Nanobody substitutions against an S4 domain protein

The target was an RNA-binding S4 domain-containing protein from a Rhodobiaceae bacterium. The site combined its N-terminal helix and the following loop with nearby loops and a helix and strand toward the C-terminus.

Target sequence: MLTTTDALAETISAQRVDLWLWHARFAPTRTRASAFVREGRVRINKVKAKRASALVRIGDVITFASPRDVRVIRVEAISDRRLGAPAAAELYTEVGESIPQHN

Starting nanobody: QVQLQESGGGLVQAGGSLRLSCAASGRNFIIQAMAWFRQTPGKEREFVAAIQWIDNSPLYADSVKGRLTISRGNAKNTVSLQMNVLKPDDTAVYYCAAVAAKGKRLRIYWGQGTQVTVSS

Folding the sequences together gives this model.
Amino acid sequence: MLTTTDALAETISAQRVDLWLWHARFAPTRTRASAFVREGRVRINKVKAKRASALVRIGDVITFASPRDVRVIRVEAISDRRLGAPAAAELYTEVGESIPQHN
Amino acid sequence: QVQLQESGGGLVQAGGSLRLSCAASGRNFIIQAMAWFRQTPGKEREFVAAIQWIDNSPLYADSVKGRLTISRGNAKNTVSLQMNVLKPDDTAVYYCAAVAAKGKRLRIYWGQGTQVTVSS
């Protein structure tokens, strides 16, 4: 018999990282989100995502590199659609922000 | 605050059917999953069925496979439980549960329950 917590934990699914980035507004389009992954700008739990279809789950830490900074975010929720800016901010928490030294 | 409201419970003859519904309401929350549990007096709350929100993947307790079907309802943030071929052993209070993100925190919310009584 599953406990209440165990049963509910098993019901939370994964989502493709390109979709998640687009839904959370880290990219302006899904195509651009996919490109960010293929360009090597995305790590999931410190491991470079090799495919845009790599999966993320609640609790995963995504490192997203842009030309100006690196953002480290924890996935707090997964949406079935792209959200407006206030709601999109609810999908993640900024974790230990770091801006890499430019060398 | 997220509130859950169950409906559709009642009295039914053995072999009959019922459809339970549950709607989640509130501000600024994102459903991750919804589920049904049931409880009879003197026993612990028992898992019945759950559905993952983004892909609609169901999960069922072994005791109810083939007779009960969980699905997202037509209305926003709604889940349904279609209950067929009901047996007296299905008599219980049925609770809706939701795993939802609110304020960047993932929490479990519970409904007040709806009674299902199956008579022989």
């Amino acid at each position: 018999m599953l406990t209440t917590t165990d049963a509910l934990a098993e019901t939370i699914s994964a989502q493709r990282v390109d979709l998640w980035l687009w839904h959370a507004r880290f990219a302006p389009t899904r195509t651009r989100a996919s490109a960010f992954v293929r360009e090597g700008r995305v790590r999931i739990n410190k491991v470079k995502a090799k495919r845009a279809s790599a999966l993320v789950r609640i609790g995963d830490v995504i490192t997203f590199a842009s030309p100006r900074d690196v953002r480290v975010i924890r996935v707090e929720a997964i949406s079935d659609r792209r959200l407006g800016a206030p709601a999109a901010a609810e999908l993640y928490t900024e974790v230990g922000e770091s801006i890499p030294q430019h060398n | 605050q997220v509130q859950l409201q169950e409906s559709g419970g009642g009295l039914v003859q053995a072999g009959g059917s019922l459809r339970l519904s549950c709607a989640a309401s509130g501000r600024n929350f994102i459903i991750q999953a919804m589920a049904w549990f049931r409880q009879t007096p003197g026993k612990e709350r028992e898992f019945v069925a759950a559905i993952q929100w983004i892909d609609n993947s169901p999960l069922y307790a072994d005791s109810v496979k083939g007779r009960l079907t969980i699905s997202r309802g037509n209305a926003k943030n709604t889940v349904s439980l279609q209950m067929n071929v009901l047996k007296p052993d299905d008599t219980a209070v049925y609770y809706c549960a939701a795993v939802a993100a609110k304020g960047k925190r993932l929490r479990i919310y519970w409904g007040q329950g709806t009674q299902v009584t199956v008579s022989s």

Numbering is sequential along each chain, not an antibody scheme. All structures and binding outcomes here were computed, not measured.

At the start, the nanobody's Q32 in CDR1 lay against target I12, I58, A77 and I78. CDR2 met target T11 and S13, CDR3 reached from target L8 to Y92, and framework R72 formed a salt bridge with target D80. Each design made one nanobody substitution in the running best, initially the starting sequence.

The first design was K102->P in CDR3, where the lysine only grazed target E90. Predicted affinity worsened sharply, and no reliable bound arrangement emerged. With so little contact to lose, the likelier cause was proline restricting the loop's backbone.

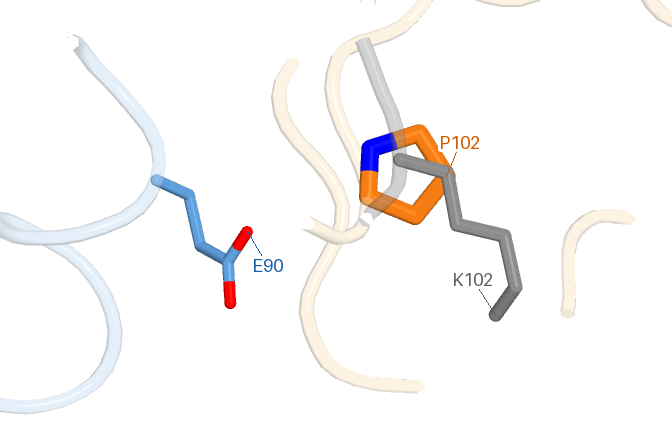
K102->P near target E90, with the old side chain gray, the new one orange and target residues blue, as in all the close-ups. Each close-up shows one of several predicted models, with close polar atoms joined by dashes; the text counts only contacts that most of the models share.

Next came Q52->N in CDR2. The glutamine rested on target T11 and S13 and hydrogen-bonded to S13. The substitution left predicted binding about as it was. Asparagine kept the S13 bond and added one to the T11 backbone, so the shorter amide seemed an adequate stand-in. It was not kept.

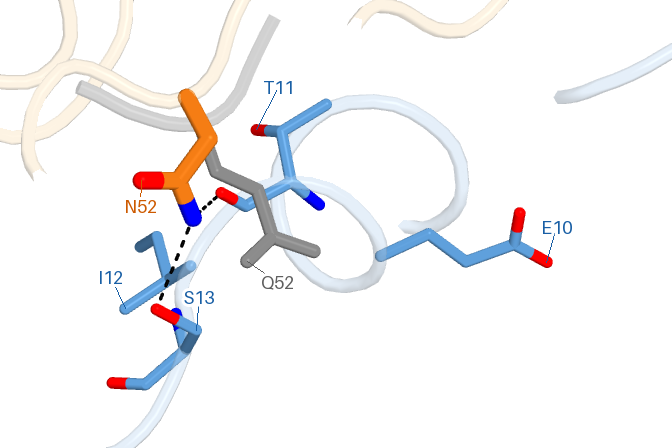
Q52->N with target E10, T11, I12 and S13.

I108->S changed a CDR3 isoleucine that packed against target L8. The variant was predicted to lower affinity. Serine touched target T5 instead, and giving up the hydrophobic contact with L8 probably accounted for the cost.

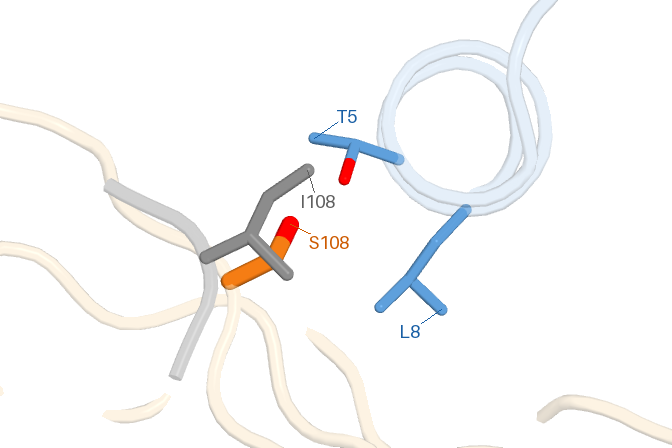
I108->S with target T5 and L8.

D55->Q replaced a CDR2 aspartate that just brushed target S13. Computed affinity showed no real departure from the running best. Glutamine settled against S13, while the nanobody's K104 gained contact with target E76 and its Q32 lost target I12. These shifts may have canceled out, and the aspartate stayed.

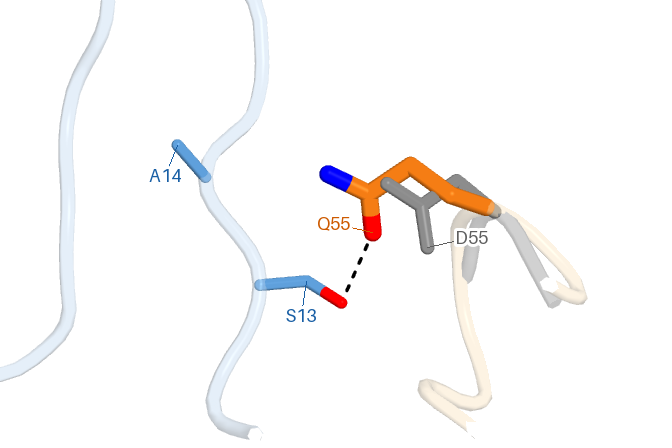
D55->Q with target S13 and A14.

I54->S altered a CDR2 isoleucine lying against target S13, I78 and D80. All told, this variant was predicted to bind more strongly, and it became the running best. Serine traded that packing for a hydrogen bond to the target A14 backbone. CDR3 gained contact with target E76 but lost backbone bonds to E90, and Q32 again left target I12. A small hydroxyl probably suited this largely polar spot better than a branched hydrocarbon.

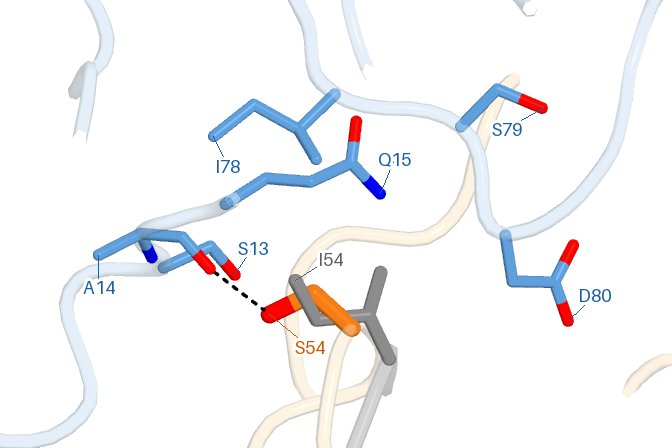
I54->S with target S13, A14, Q15, I78, S79 and D80.

A33->L followed in CDR1, where alanine scarcely reached target T11. Carrying it, the modeled complex appeared more stable, so the running best now held I54->S + A33->L. Leucine packed on target L8, the nanobody's Q32 and Q52 both gained contact with target I12, and its V99 met A9, although F37 left T4. The larger side chain plausibly filled spare room beside the helix.

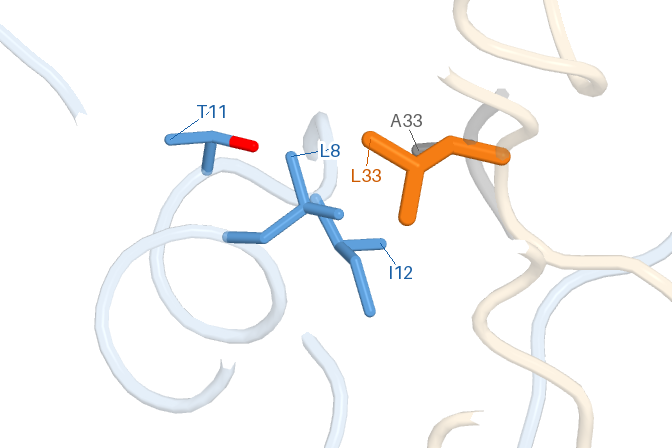
A33->L with target L8, T11 and I12.

I108->D revisited the CDR3 isoleucine, which by then lay against target T5. Predicted affinity was maintained, and the running best stood. Aspartate hydrogen-bonded to T5 but sat near the like charge of target D6, a possible trade-off. Unlike the earlier serine, it replaced an isoleucine that was not packing on L8, which may explain the different result.

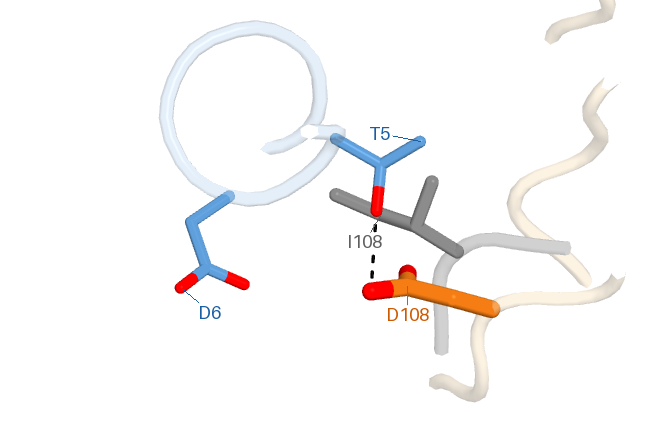
I108->D with target T5 and D6.

I31->F changed a CDR1 residue with only marginal contact to target I78. Its predicted effect was to weaken binding. Phenylalanine was just as peripheral. The nanobody's V99 lost target A9 and its G103 regained a backbone bond to target E90, but the contacts offered no clear explanation.

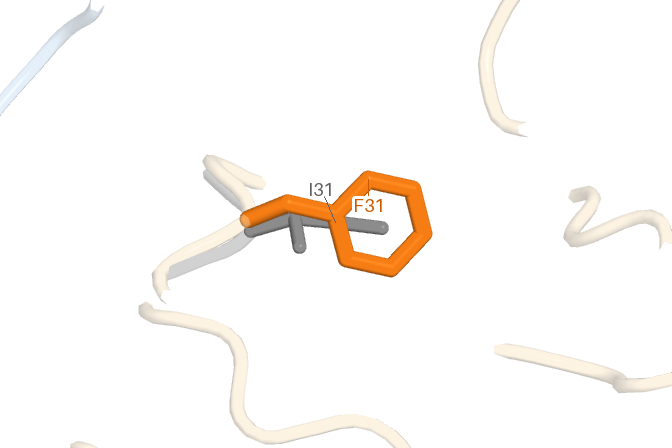
I31->F, with no target residue close enough to be drawn.

L106->E replaced a CDR3 leucine nestled against target I12 and I58. The variant was predicted to reduce affinity severely, and the model could not place it with confidence. Burying a carboxylate against isoleucines would be costly, which was the likely problem.

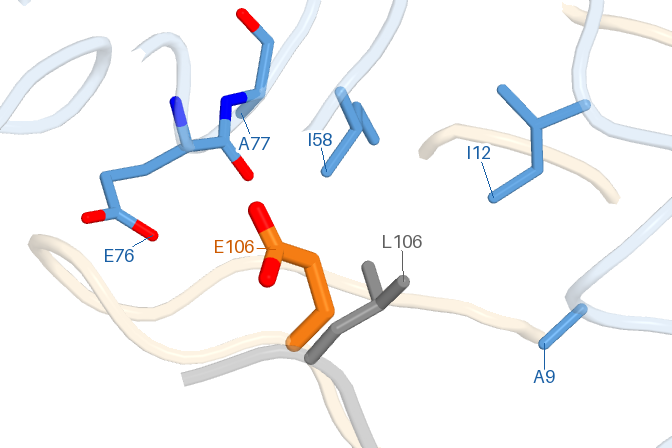
L106->E laid onto the earlier design's pose, with target A9, I12, I58, E76 and A77.

K104->Y changed a CDR3 lysine that lay along target E76, E90 and Y92. Its side chain hydrogen-bonded to the backbone of A89 and Y92, and its own backbone bonded to E90. Computed affinity declined from the running best. Tyrosine kept the packing and added target T93 but made none of those bonds. The extra surface apparently could not replace an amine suited to backbone carbonyls and acidic neighbors.

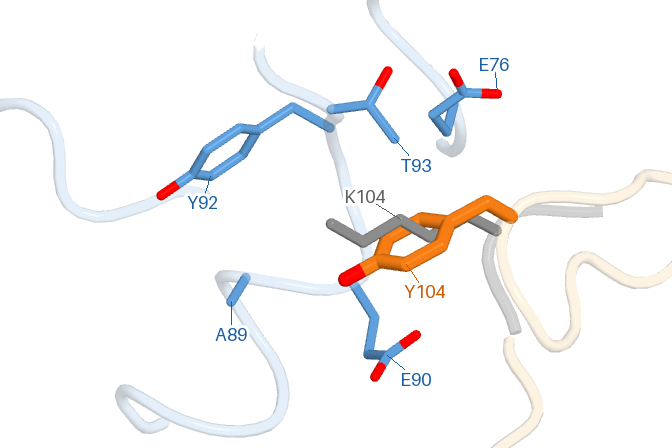
K104->Y with target E76, A89, E90, Y92 and T93.

V99->K altered a CDR3 valine resting on target L8 and A9. Overall, the variant was predicted to bind far more weakly, with no dependable docking geometry. A long, charged side chain probably fit poorly against this nonpolar face of the helix.

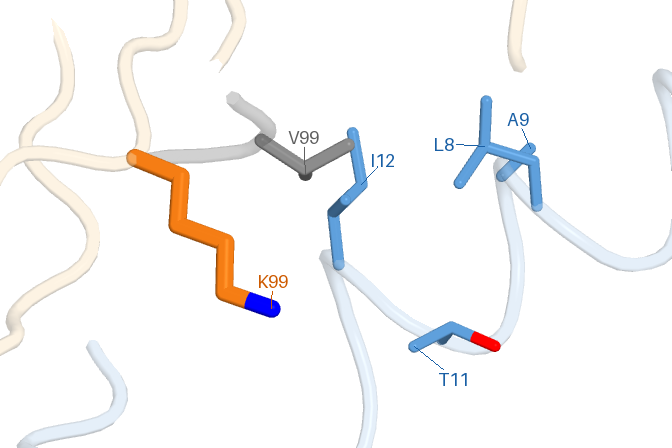
V99->K with target L8, A9, T11 and I12.

Q52->L returned to the CDR2 glutamine, which now packed on target I12 and S13 and hydrogen-bonded to the S13 side chain and the T11 and S13 backbone. With leucine, the modeled complex looked much less stable. Only packing on T11 remained at this position, and a new bond from the nanobody's S54 to target S13 did not compensate. This suggested that the position needed hydrogen bonding, which leucine's side chain cannot supply.

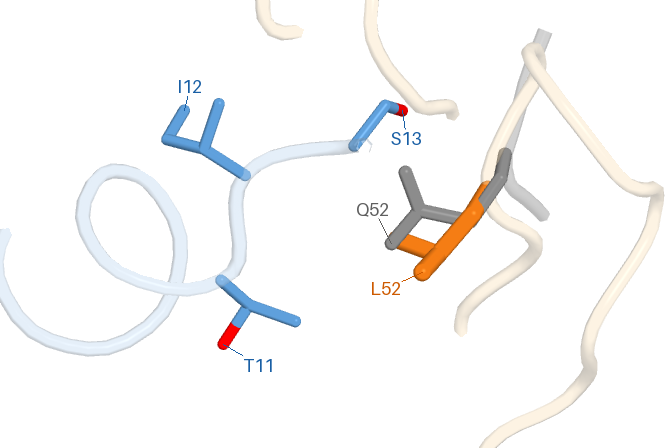
Q52->L with target T11, I12 and S13.

Q52->N was then tried on the I54->S + A33->L background, replacing that same glutamine bonded to target T11 and S13. Predicted affinity improved, and this became the running best. Asparagine preserved the glutamine's contacts, while the nanobody's D55 and S57 gained hydrogen bonds to target S13 and its L33 shifted from target L8 to T11. The shorter amide may have drawn CDR2 closer. Since it had been neutral earlier, its benefit seemed to depend on one or both intervening substitutions.

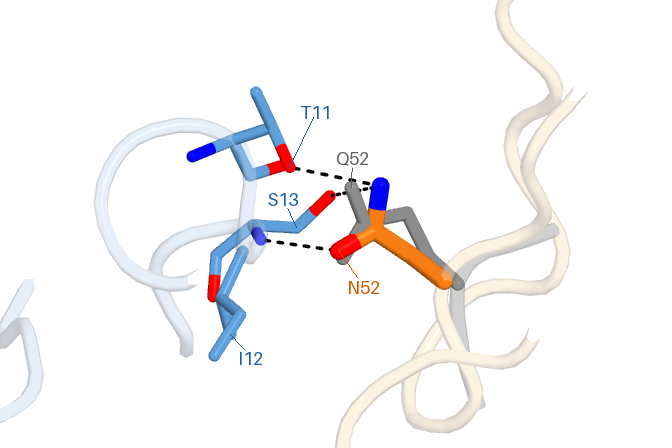
Q52->N with target T11, I12 and S13.

N52->R replaced that asparagine, with its bonds to target T11 and S13 and packing on I12. The expected effect was a large weakening of binding. Arginine retained the packing and the T11 backbone bond, but lost the bonds to S13, as did the nanobody's D55 and S57. It was probably too long to hold that network together.

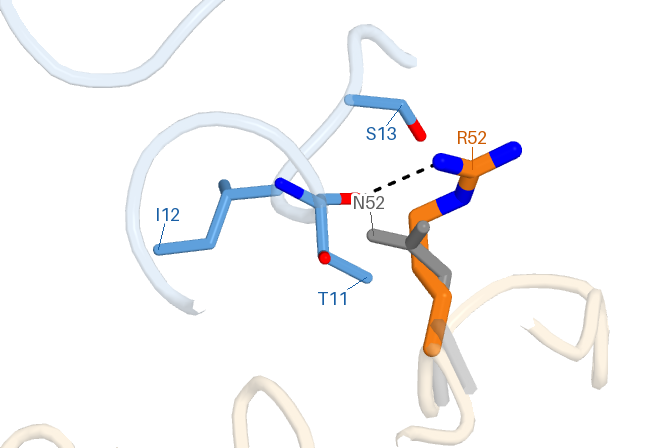
N52->R with target T11, I12 and S13.

W53->K changed a CDR2 tryptophan that hardly contacted target D80. This variant was predicted to lower affinity greatly and yielded no trustworthy pose, despite the prospect of pairing opposite charges. The contacts did not explain it, though tryptophan may have supported the nanobody's own loops.

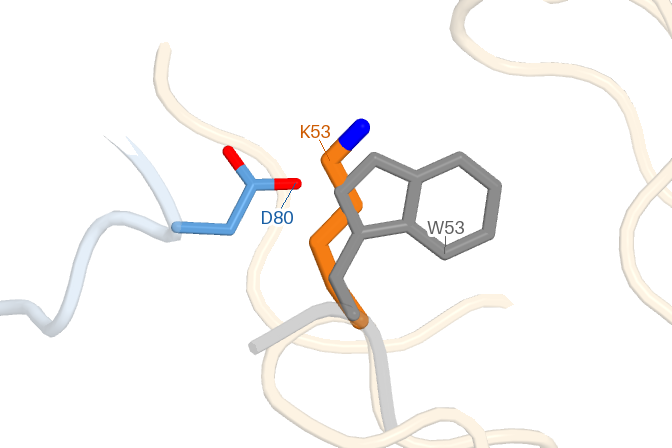
W53->K with target D80.

D55->Y replaced the CDR2 aspartate, now hydrogen-bonded to target S13. Computed affinity fell far below the running best. Tyrosine packed on target A14 and Q15 and bonded to their backbone, but the S13 bond disappeared. The nanobody's Q32 also lost packing on target I12 and I78. As the slimmer glutamine had been tolerated in the starting design, the bulky ring may have pushed neighboring contacts apart.

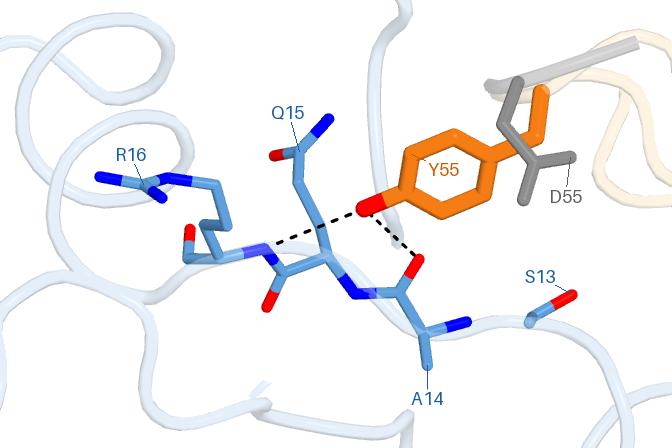
D55->Y with target S13, A14, Q15 and R16.

L106->Y changed the CDR3 leucine, at that point packed against target I58. The complex carrying it was predicted to be much less stable. Tyrosine still touched I58 and added target A9, so lost contacts were not the explanation. Together with the glutamate result, this suggested a nonpolar space that accepted neither charge nor extra bulk.

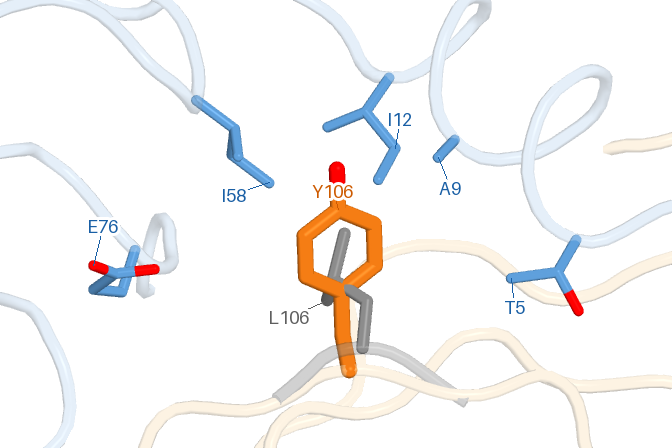
L106->Y with target T5, A9, I12, I58 and E76.

The best design overall was A33->L + Q52->N + I54->S. It had a confidently modeled interface and was predicted to bind far better than the starting nanobody.

Final nanobody: QVQLQESGGGLVQAGGSLRLSCAASGRNFIIQLMAWFRQTPGKEREFVAAINWSDNSPLYADSVKGRLTISRGNAKNTVSLQMNVLKPDDTAVYYCAAVAAKGKRLRIYWGQGTQVTVSS

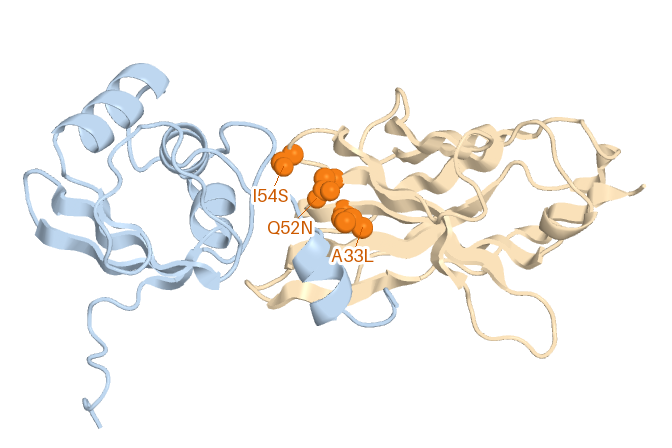
The final complex, with the target pale blue, the nanobody pale orange and side chains that differ from the start as orange spheres.

Against this target, the predictions favored compact polar residues around its T11 to A14 loop. That meant asparagine at nanobody position 52, accompanied by serine at 54, with D55 and S57 also bonding to target S13. For the hydrophobic surface formed by target L8, I12 and I58, they favored moderate aliphatic side chains, namely leucine at nanobody positions 33 and 106 and valine at 99. Isoleucine at 108 mattered when it reached L8. They also preferred the nanobody's K104 for bonding to the backbone of target A89 and Y92. Its Q32 contact with target I78 and R72 salt bridge to target D80 persisted, but were never tested by substitution.

The predictions disfavored charge at nanobody positions 99 and 106, leucine or arginine at 52, and aromatic rings at 31, 55, 104 and 106. They also argued against proline at 102 and lysine in place of W53, where even residues with little target contact were costly to replace.